User: How does this antibody Fv sit on its target, an SRCR domain-containing protein from Stichopus japonicus?

Target: MTLRRGSNRGRVGGVRRLGGCRPILLTQHDILKVLLSTATLHPNIRLAGGDLHRKGRVEVLLDGEWGTICDDDWDYNDAFVFCRQLGFKDVDKVRRDAFFGEGTGQIFIDGIECDGTERSITDCPYTSNHNCIHSEDAGVVCTSGKRLD

Starting design: VH: DVQLQESGPSLVKPSQTLSLTCSVTGDSDYDGVVSWIRKFPGNRLEYMGYVKYKSRTHYNPSLKSRISITRDTSKNQYYLDLNSVTTEDTATYYCANQNYAYWGQGTLVTVSA VL: DIVLTQSPATLSVTPGNSVSLSCRASQSVPRLLHWYQQKSHESPRLLIKFATFRVSGIPSRFSGSGSGTDFTLSINSVETEDFGMYFCQQYHKRMLTFGGGTKLEIK

This is the structural model for those sequences.
Amino acid sequence: MTLRRGSNRGRVGGVRRLGGCRPILLTQHDILKVLLSTATLHPNIRLAGGDLHRKGRVEVLLDGEWGTICDDDWDYNDAFVFCRQLGFKDVDKVRRDAFFGEGTGQIFIDGIECDGTERSITDCPYTSNHNCIHSEDAGVVCTSGKRLD
Amino acid sequence: DVQLQESGPSLVKPSQTLSLTCSVTGDSDYDGVVSWIRKFPGNRLEYMGYVKYKSRTHYNPSLKSRISITRDTSKNQYYLDLNSVTTEDTATYYCANQNYAYWGQGTLVTVSA
Amino acid sequence: DIVLTQSPATLSVTPGNSVSLSCRASQSVPRLLHWYQQKSHESPRLLIKFATFRVSGIPSRFSGSGSGTDFTLSINSVETEDFGMYFCQQYHKRMLTFGGGTKLEIK
């Protein structure tokens, strides 16, 4: 029996067969897969205030701070870029008027005009000079289901 | 599911105003964006304009001097007015939602003396 | 104005064969190009948006490709229900225009 030879490693380090009674252990490969999955998360955008991870107030991380997007000119193309950047296939609903509650901090983005093909919401044209208030925070409901690409 | 339906006259005389209504049903959370598109004889499609939240509008420049698109959100209805029509405005008129996934059935409007 | 030129104007095909429909833009429109099907006495039906994204519920035999000025709608193994008109549409810089259409008909 070789387990061997193969290398006992690695297999799956921390595994079940030491001592005959084996605990369930994560391998280095499994740990790496989890880390790689989390590394594909989107650290500079998030959804807040919704009851599901696919919906909420749109928030972006700029200059080390989380802030919101004003709903002026917030439309389907803008939401599509955001939902796809976050890893969803499409947009179910565009929300305005702080539908998911008012955010705090700065309102970083106003007058956003995505064409729908941008990879990041911050690549879309916008202005930072605005007269918005948090009762105008943009939101979105992304479709269930993840992008395959 | 969102449903849209156009209504209005099928015959309008030249120089008059063509007025159509788009009624939206089937979604109480509708975002309020409606576009108007028309199809001429010969299958040419033309975007006319849209109205969106806060009654903001965009119009095809070729129509800007004679088009008006408005809405009544309490009735979930959206209106197209096209002034000073000619026989060249004979077309099938459609309304559609923001992402063009849902279209009305279309209504043929003939402009004839 | 951005002009979309669709070719051919008419495409005759035997069911089961594959076809490609062309849409050429007079100016670059990156991937702001959408494809519609319209059968007789029906409203337009959105098939592909942003050049390559197939809309939910559209059969996988439909696919879109291209960017910039040259775009293609492909139908792998045409079925009898696919006959009708096909239009491309662009929305670059909020200038919406449609192509003249391609009629897909039985050979």

Expert: Every structure and binding effect here is computed, not measured. Numbering runs sequentially along each chain; residues marked VH or VL are the binder's, and the rest are the target's.

CDR-H1 carboxylates pair with Lys93 and Arg95, while basic CDR-H2 residues meet Asp72, Asp73 and Glu136. CDR-H3 and CDR-L2 gather around helical Tyr76, and CDR-L1 lies against the Asp115 loop. This design is our template until a candidate improves on it.

User: How does VH Y53F change binding?

Expert: VH Tyr53, in CDR-H2, rests against Asp71 and Arg96. Removing its hydroxyl erodes predicted binding. The candidate cannot be placed reliably, so contacts offer no explanation.

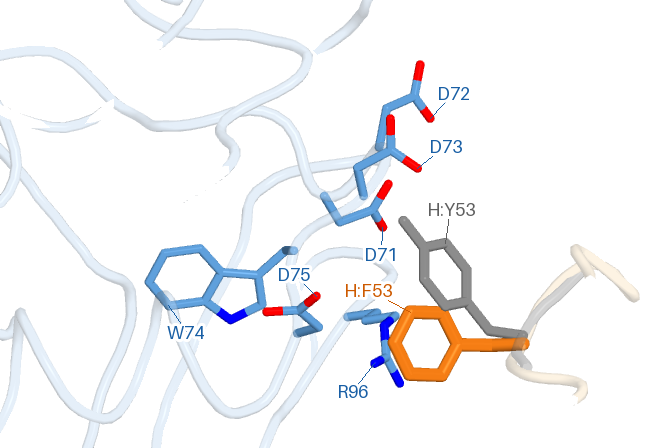
VH Y53F is overlaid on the template pose near Asp71 and Arg96, with the old side chain gray, the new orange and target residues blue. Here and below, any dashes link polar atoms that lie close in one sampled model; a bond that most other predictions lack is treated as absent in the text.

User: What happens to affinity with VL K49Y/F53S?

Expert: Framework VL Lys49 hydrogen-bonds to Tyr76 and pairs with Asp90; VL Phe53, in CDR-L2, leans on Arg84 and Lys89. Predicted affinity falls sharply, with no dependable pose. Losing a charge, a large nonpolar surface or both may be responsible.

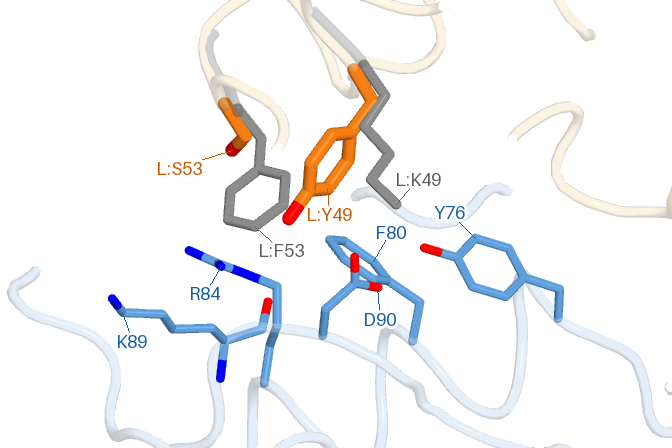
VL K49Y/F53S is overlaid on the template pose near Tyr76, Arg84 and Asp90.

User: Is VH D31Y/K54N beneficial, detrimental or neutral?

Expert: VH Asp31, in CDR-H1, grazes Val94 and Arg96; VH Lys54, in CDR-H2, forms salt bridges with Asp72 and Glu136. The pair is predicted to be detrimental, and its placement is uncertain. Asparagine cannot replace those bridges, though either mutation could contribute.

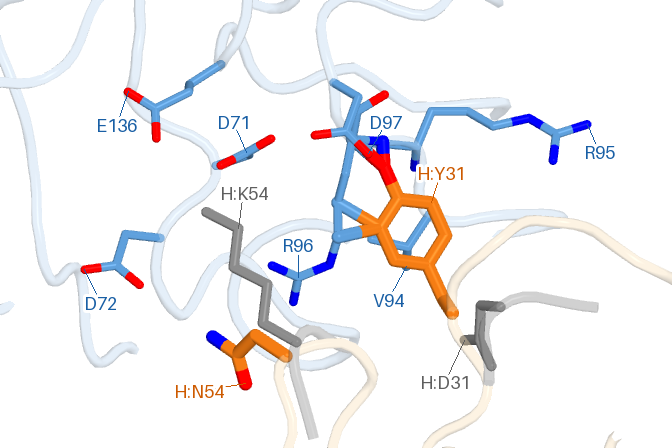
VH D31Y/K54N appears with Asp72, Val94, Arg96 and Glu136.

User: Does VH D27L/D29Y weaken the interaction?

Expert: These CDR-H1 aspartates pair with Lys93 and Arg95, respectively. Yes, the modelled interaction weakens greatly. No trustworthy pose emerges, plausibly because this basic strand loses its acidic partners.

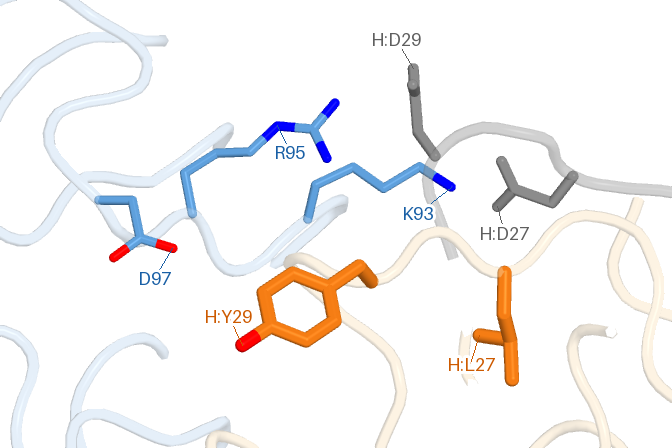
VH D27L/D29Y is overlaid on the template pose beside Lys93 and Arg95.

User: What does VH K54H/R56Y do to binding?

Expert: In CDR-H2, VH Lys54 engages Asp72 and Glu136, and VH Arg56 engages Asp73. The change severely erodes predicted binding and leaves the pose unresolved. Largely neutral rings probably complement this acidic patch poorly.

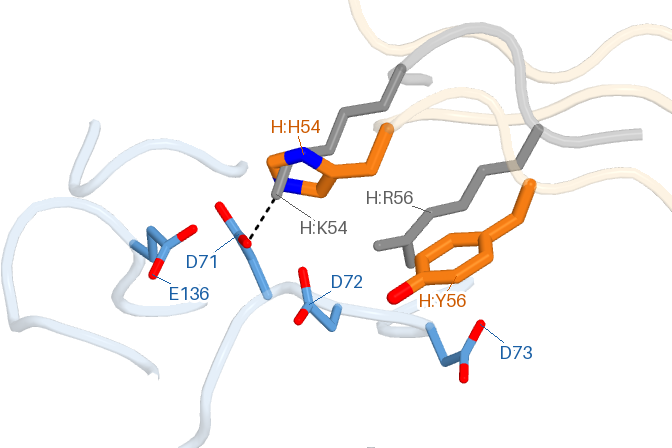
VH K54H/R56Y is shown with Asp72, Asp73 and Glu136.

User: How does affinity respond to VL F53Q/Y91Q?

Expert: VL Phe53 lies against Arg84 and Lys89, while VL Tyr91, in CDR-L3, brushes Asn77. Predicted affinity drops steeply, without a reliable pose. Lost aromatic packing is a possible cause, but the mutations' effects cannot be separated.

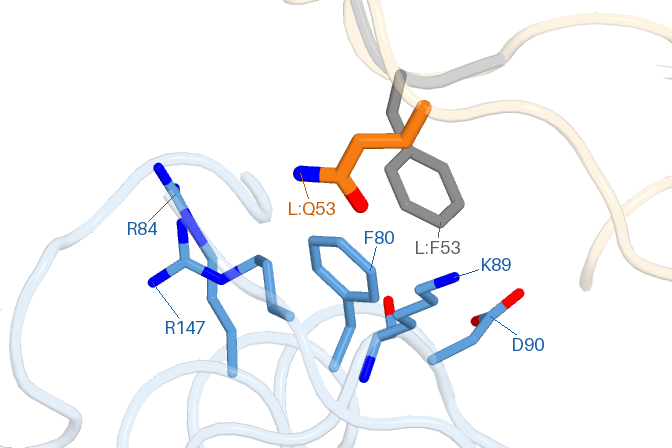
VL F53Q appears with Phe80, Arg84 and Lys89.

User: Which label fits VL K49R/Y91F?

Expert: VL Lys49 bonds with Tyr76 and Asp90, and VL Tyr91 only skims Asn77. The prediction is detrimental, with uncertain placement. Arginine keeps the charge, so its bulkier tip or the missing tyrosine hydroxyl may matter.

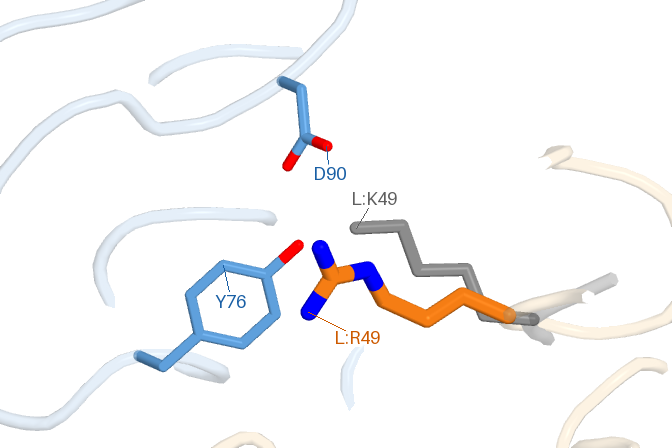
VL K49R is shown with Tyr76 and Asp90.

User: Does VH D27N loosen the interaction?

Expert: VH Asp27 makes a salt bridge with Lys93. Yes, binding is predicted to weaken. The new contacts are unclear, but asparagine is similar in size, which points to the lost charge.

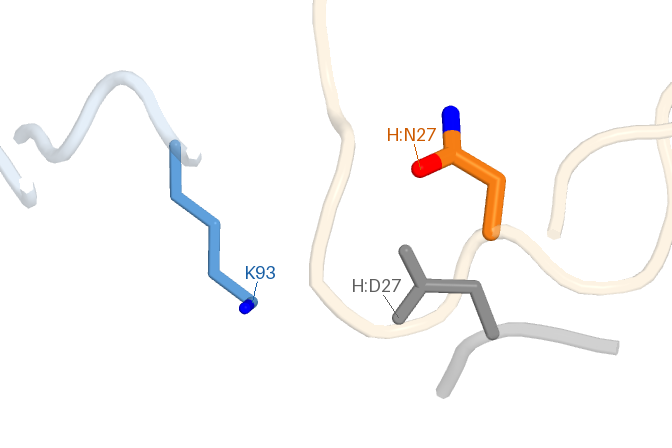
VH D27N appears beside Lys93.

User: How does VH Y53L with VL R31K affect binding?

Expert: VH Tyr53 touches Asp71 and Arg96; VL Arg31, in CDR-L1, just reaches Thr117. Predicted binding stays about as is, so the starting design remains the template. VH Leu53 keeps the Arg96 contact, VL Lys31 finds no lasting partner, and VH Lys52 gains a salt bridge to Asp75. A ring seems dispensable at VH 53.

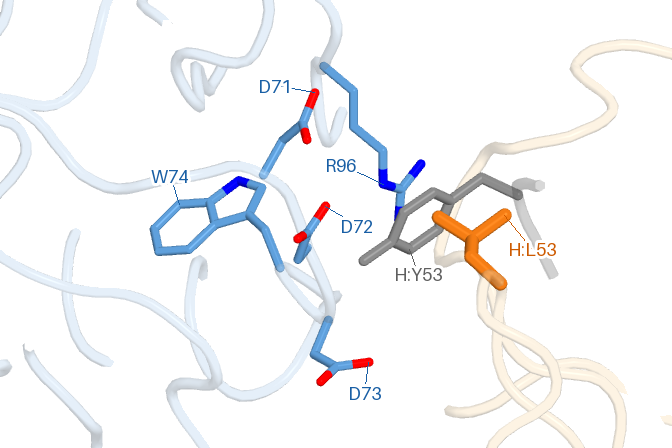
VH Y53L is shown with Asp71 and Arg96.

User: Describe the affinity change for VH D27W.

Expert: This replaces the aspartate paired with Lys93. Predicted affinity falls, and the pose is doubtful. As with asparagine, the missing negative charge is the likely cost.

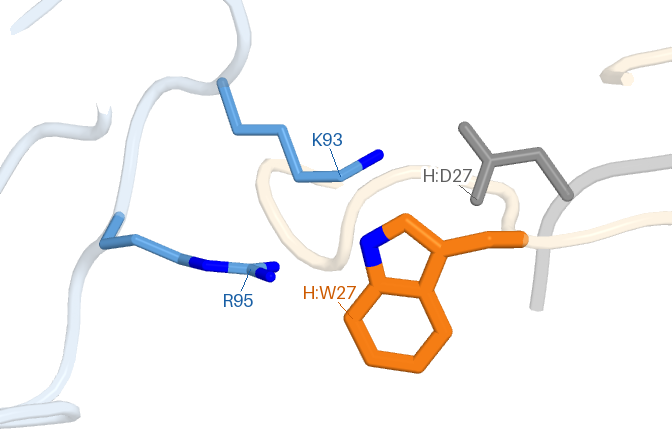
VH D27W appears with Lys93 and Arg95.

User: How would you label VH Q98E/N99H?

Expert: Both original CDR-H3 residues rest on Tyr76. The pair is predicted to be beneficial and enters the template. VH His99 stays on Tyr76, while VH Glu98 contacts Asp75, hydrogen-bonds to the Tyr76 backbone and forms a salt bridge with Arg96. VH Asp27 switches from Lys93 to Arg95, and VH Asp29 meets target Phe99. The glutamate's bonds may help, though neither mutation is tested alone.

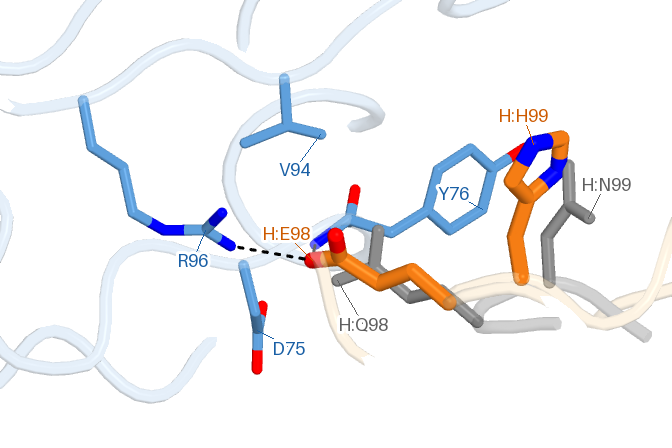
VH Q98E/N99H is shown with Asp75, Tyr76 and Arg96.

User: Does VH Y53I weaken the interaction?

Expert: VH Tyr53 now hydrogen-bonds to the Asp71 and Asp73 backbones and touches Asp71, Asp72 and Arg96. No, the modelled interaction tightens, and the mutation is kept. VH Ile53 retains only Arg96; VH Glu98 gains Val94, and VL Phe50 loses Thr117. Given the phenylalanine and leucine results, shape may matter more than hydrophobicity alone.

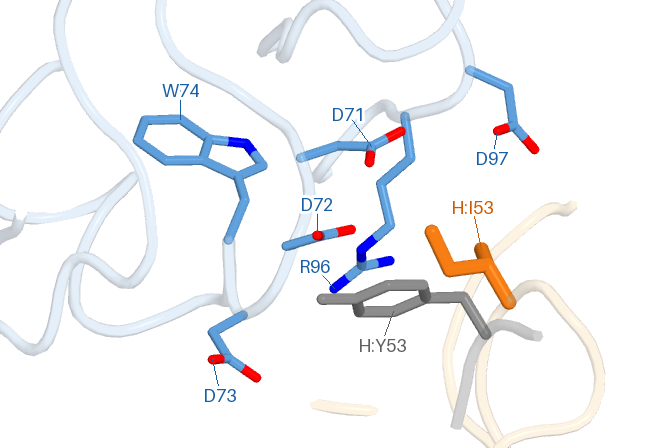
VH Y53I appears with Asp71, Asp73 and Arg96.

User: How does VL L32F/Y91R alter binding?

Expert: VL Leu32, in CDR-L1, sits against Asp115, and VL Tyr91 grazes Asn77. Predicted binding erodes badly. VL Phe32 reaches Asp115 and Gly116 and VL Arg91 skims Asn77, but the pose shifts, costing other residues their packing on Val94, Asn77 and Arg84. Added bulk or charge may displace the binder.

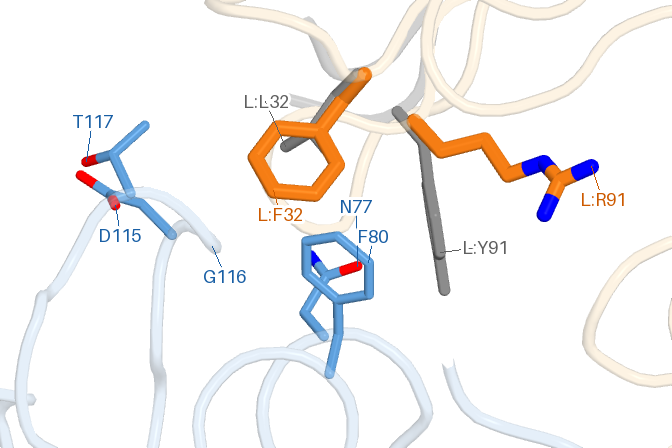
VL L32F/Y91R is shown near Asn77, Asp115 and Gly116, with the template overlaid on the new pose.

User: What happens to affinity with VL L32N?

Expert: The template still has VL Leu32 against Asp115. Predicted affinity rises, and this candidate becomes the template. VL Asn32 hydrogen-bonds to Asp115's side chain and backbone, suggesting that an amide suits this polar spot. Packing elsewhere extends to Asp71, Thr117 and Lys89.

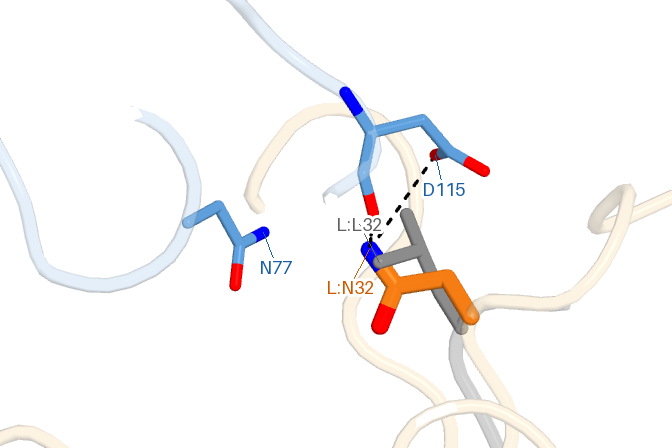
VL L32N appears with Asn77 and Asp115.

User: Is VL F53M beneficial, detrimental or neutral?

Expert: VL Phe53 now touches Phe80, Arg84, Lys89 and Asp90. The prediction is neutral, so phenylalanine stays. Methionine keeps Phe80 and Asp90, apparently supplying enough nonpolar surface.

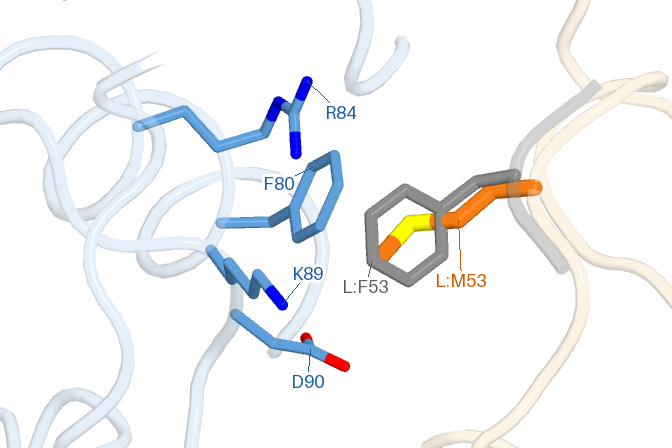
VL F53M is shown with Phe80, Arg84, Lys89 and Asp90.

User: Does VL R31G/K93R weaken the interaction?

Expert: VL Arg31 rests on Thr117, and VL Lys93, in CDR-L3, on Glu113. No, the predicted interaction tightens, and both mutations carry forward. The new residues only brush the target, and hydrogen bonds lapse from VH Lys52 to the Asp72 backbone and from VL Asn32 to the Asp115 side chain. However, VL Arg94 gains a salt bridge with Asp73, so the benefit may be indirect.

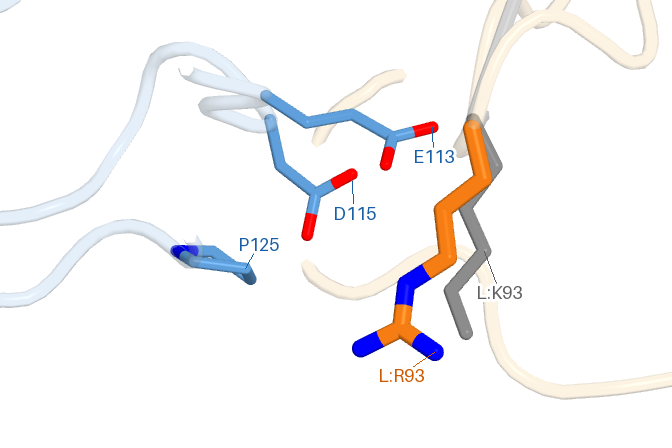
VL K93R appears with Glu113, Asp115 and Pro125.

User: How does VH Y100L change binding?

Expert: VH Tyr100, in CDR-H3, has no consistent target contact. The mutation boosts predicted binding and is kept. Leucine also lacks a steady partner, although VH Lys52 regains its bond to the Asp72 backbone. Direct contacts do not explain the gain.

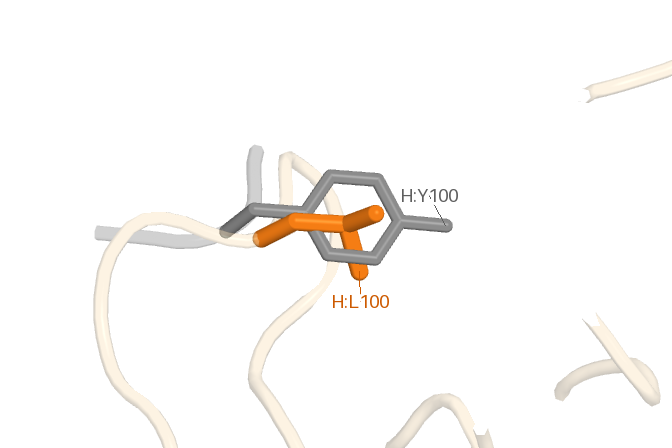
VH Y100L is shown with no target residue near enough to draw.

User: Which design is best overall?

Expert: The one carrying VH Y53I/Q98E/N99H/Y100L and VL R31G/L32N/K93R. It is predicted to bind far better than the start, with a confidently modelled interface.

Final design: VH: DVQLQESGPSLVKPSQTLSLTCSVTGDSDYDGVVSWIRKFPGNRLEYMGYVKIKSRTHYNPSLKSRISITRDTSKNQYYLDLNSVTTEDTATYYCANEHLAYWGQGTLVTVSA VL: DIVLTQSPATLSVTPGNSVSLSCRASQSVPGNLHWYQQKSHESPRLLIKFATFRVSGIPSRFSGSGSGTDFTLSINSVETEDFGMYFCQQYHRRMLTFGGGTKLEIK

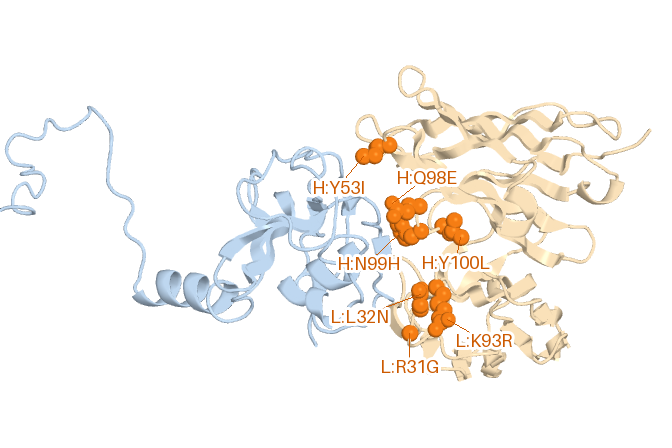
The final complex shows the target in pale blue, the binder in pale orange and the mutated side chains as orange spheres.

User: What does this target want from a binder?

Expert: The predictions favor matched charges. Acids at VH 27, 29 and 98 meet Lys93, Arg95 and Arg96. Basic side chains serve the acidic loops: in the final model, VH Lys54 pairs with Asp97, VH Arg56 with Asp72 and Glu136, and VL Arg94 with Asp73 and Glu113.

Around Tyr76 and Phe80, the favored design uses VH His99, VL Lys49 and VL Phe50, plus a sizeable nonpolar residue at VL 53. Isoleucine suits VH 53 against Arg96, a small amide suits VL 32 beside Asp115, and leucine is preferred to tyrosine at VH 100.

The predictions discourage neutralizing VH Asp27 or putting phenylalanine at VH 53. On evidence from paired mutations only, they also argue against stripping CDR-H2's positive charges, replacing VL Lys49 or VL Tyr91, and making VL 53 polar.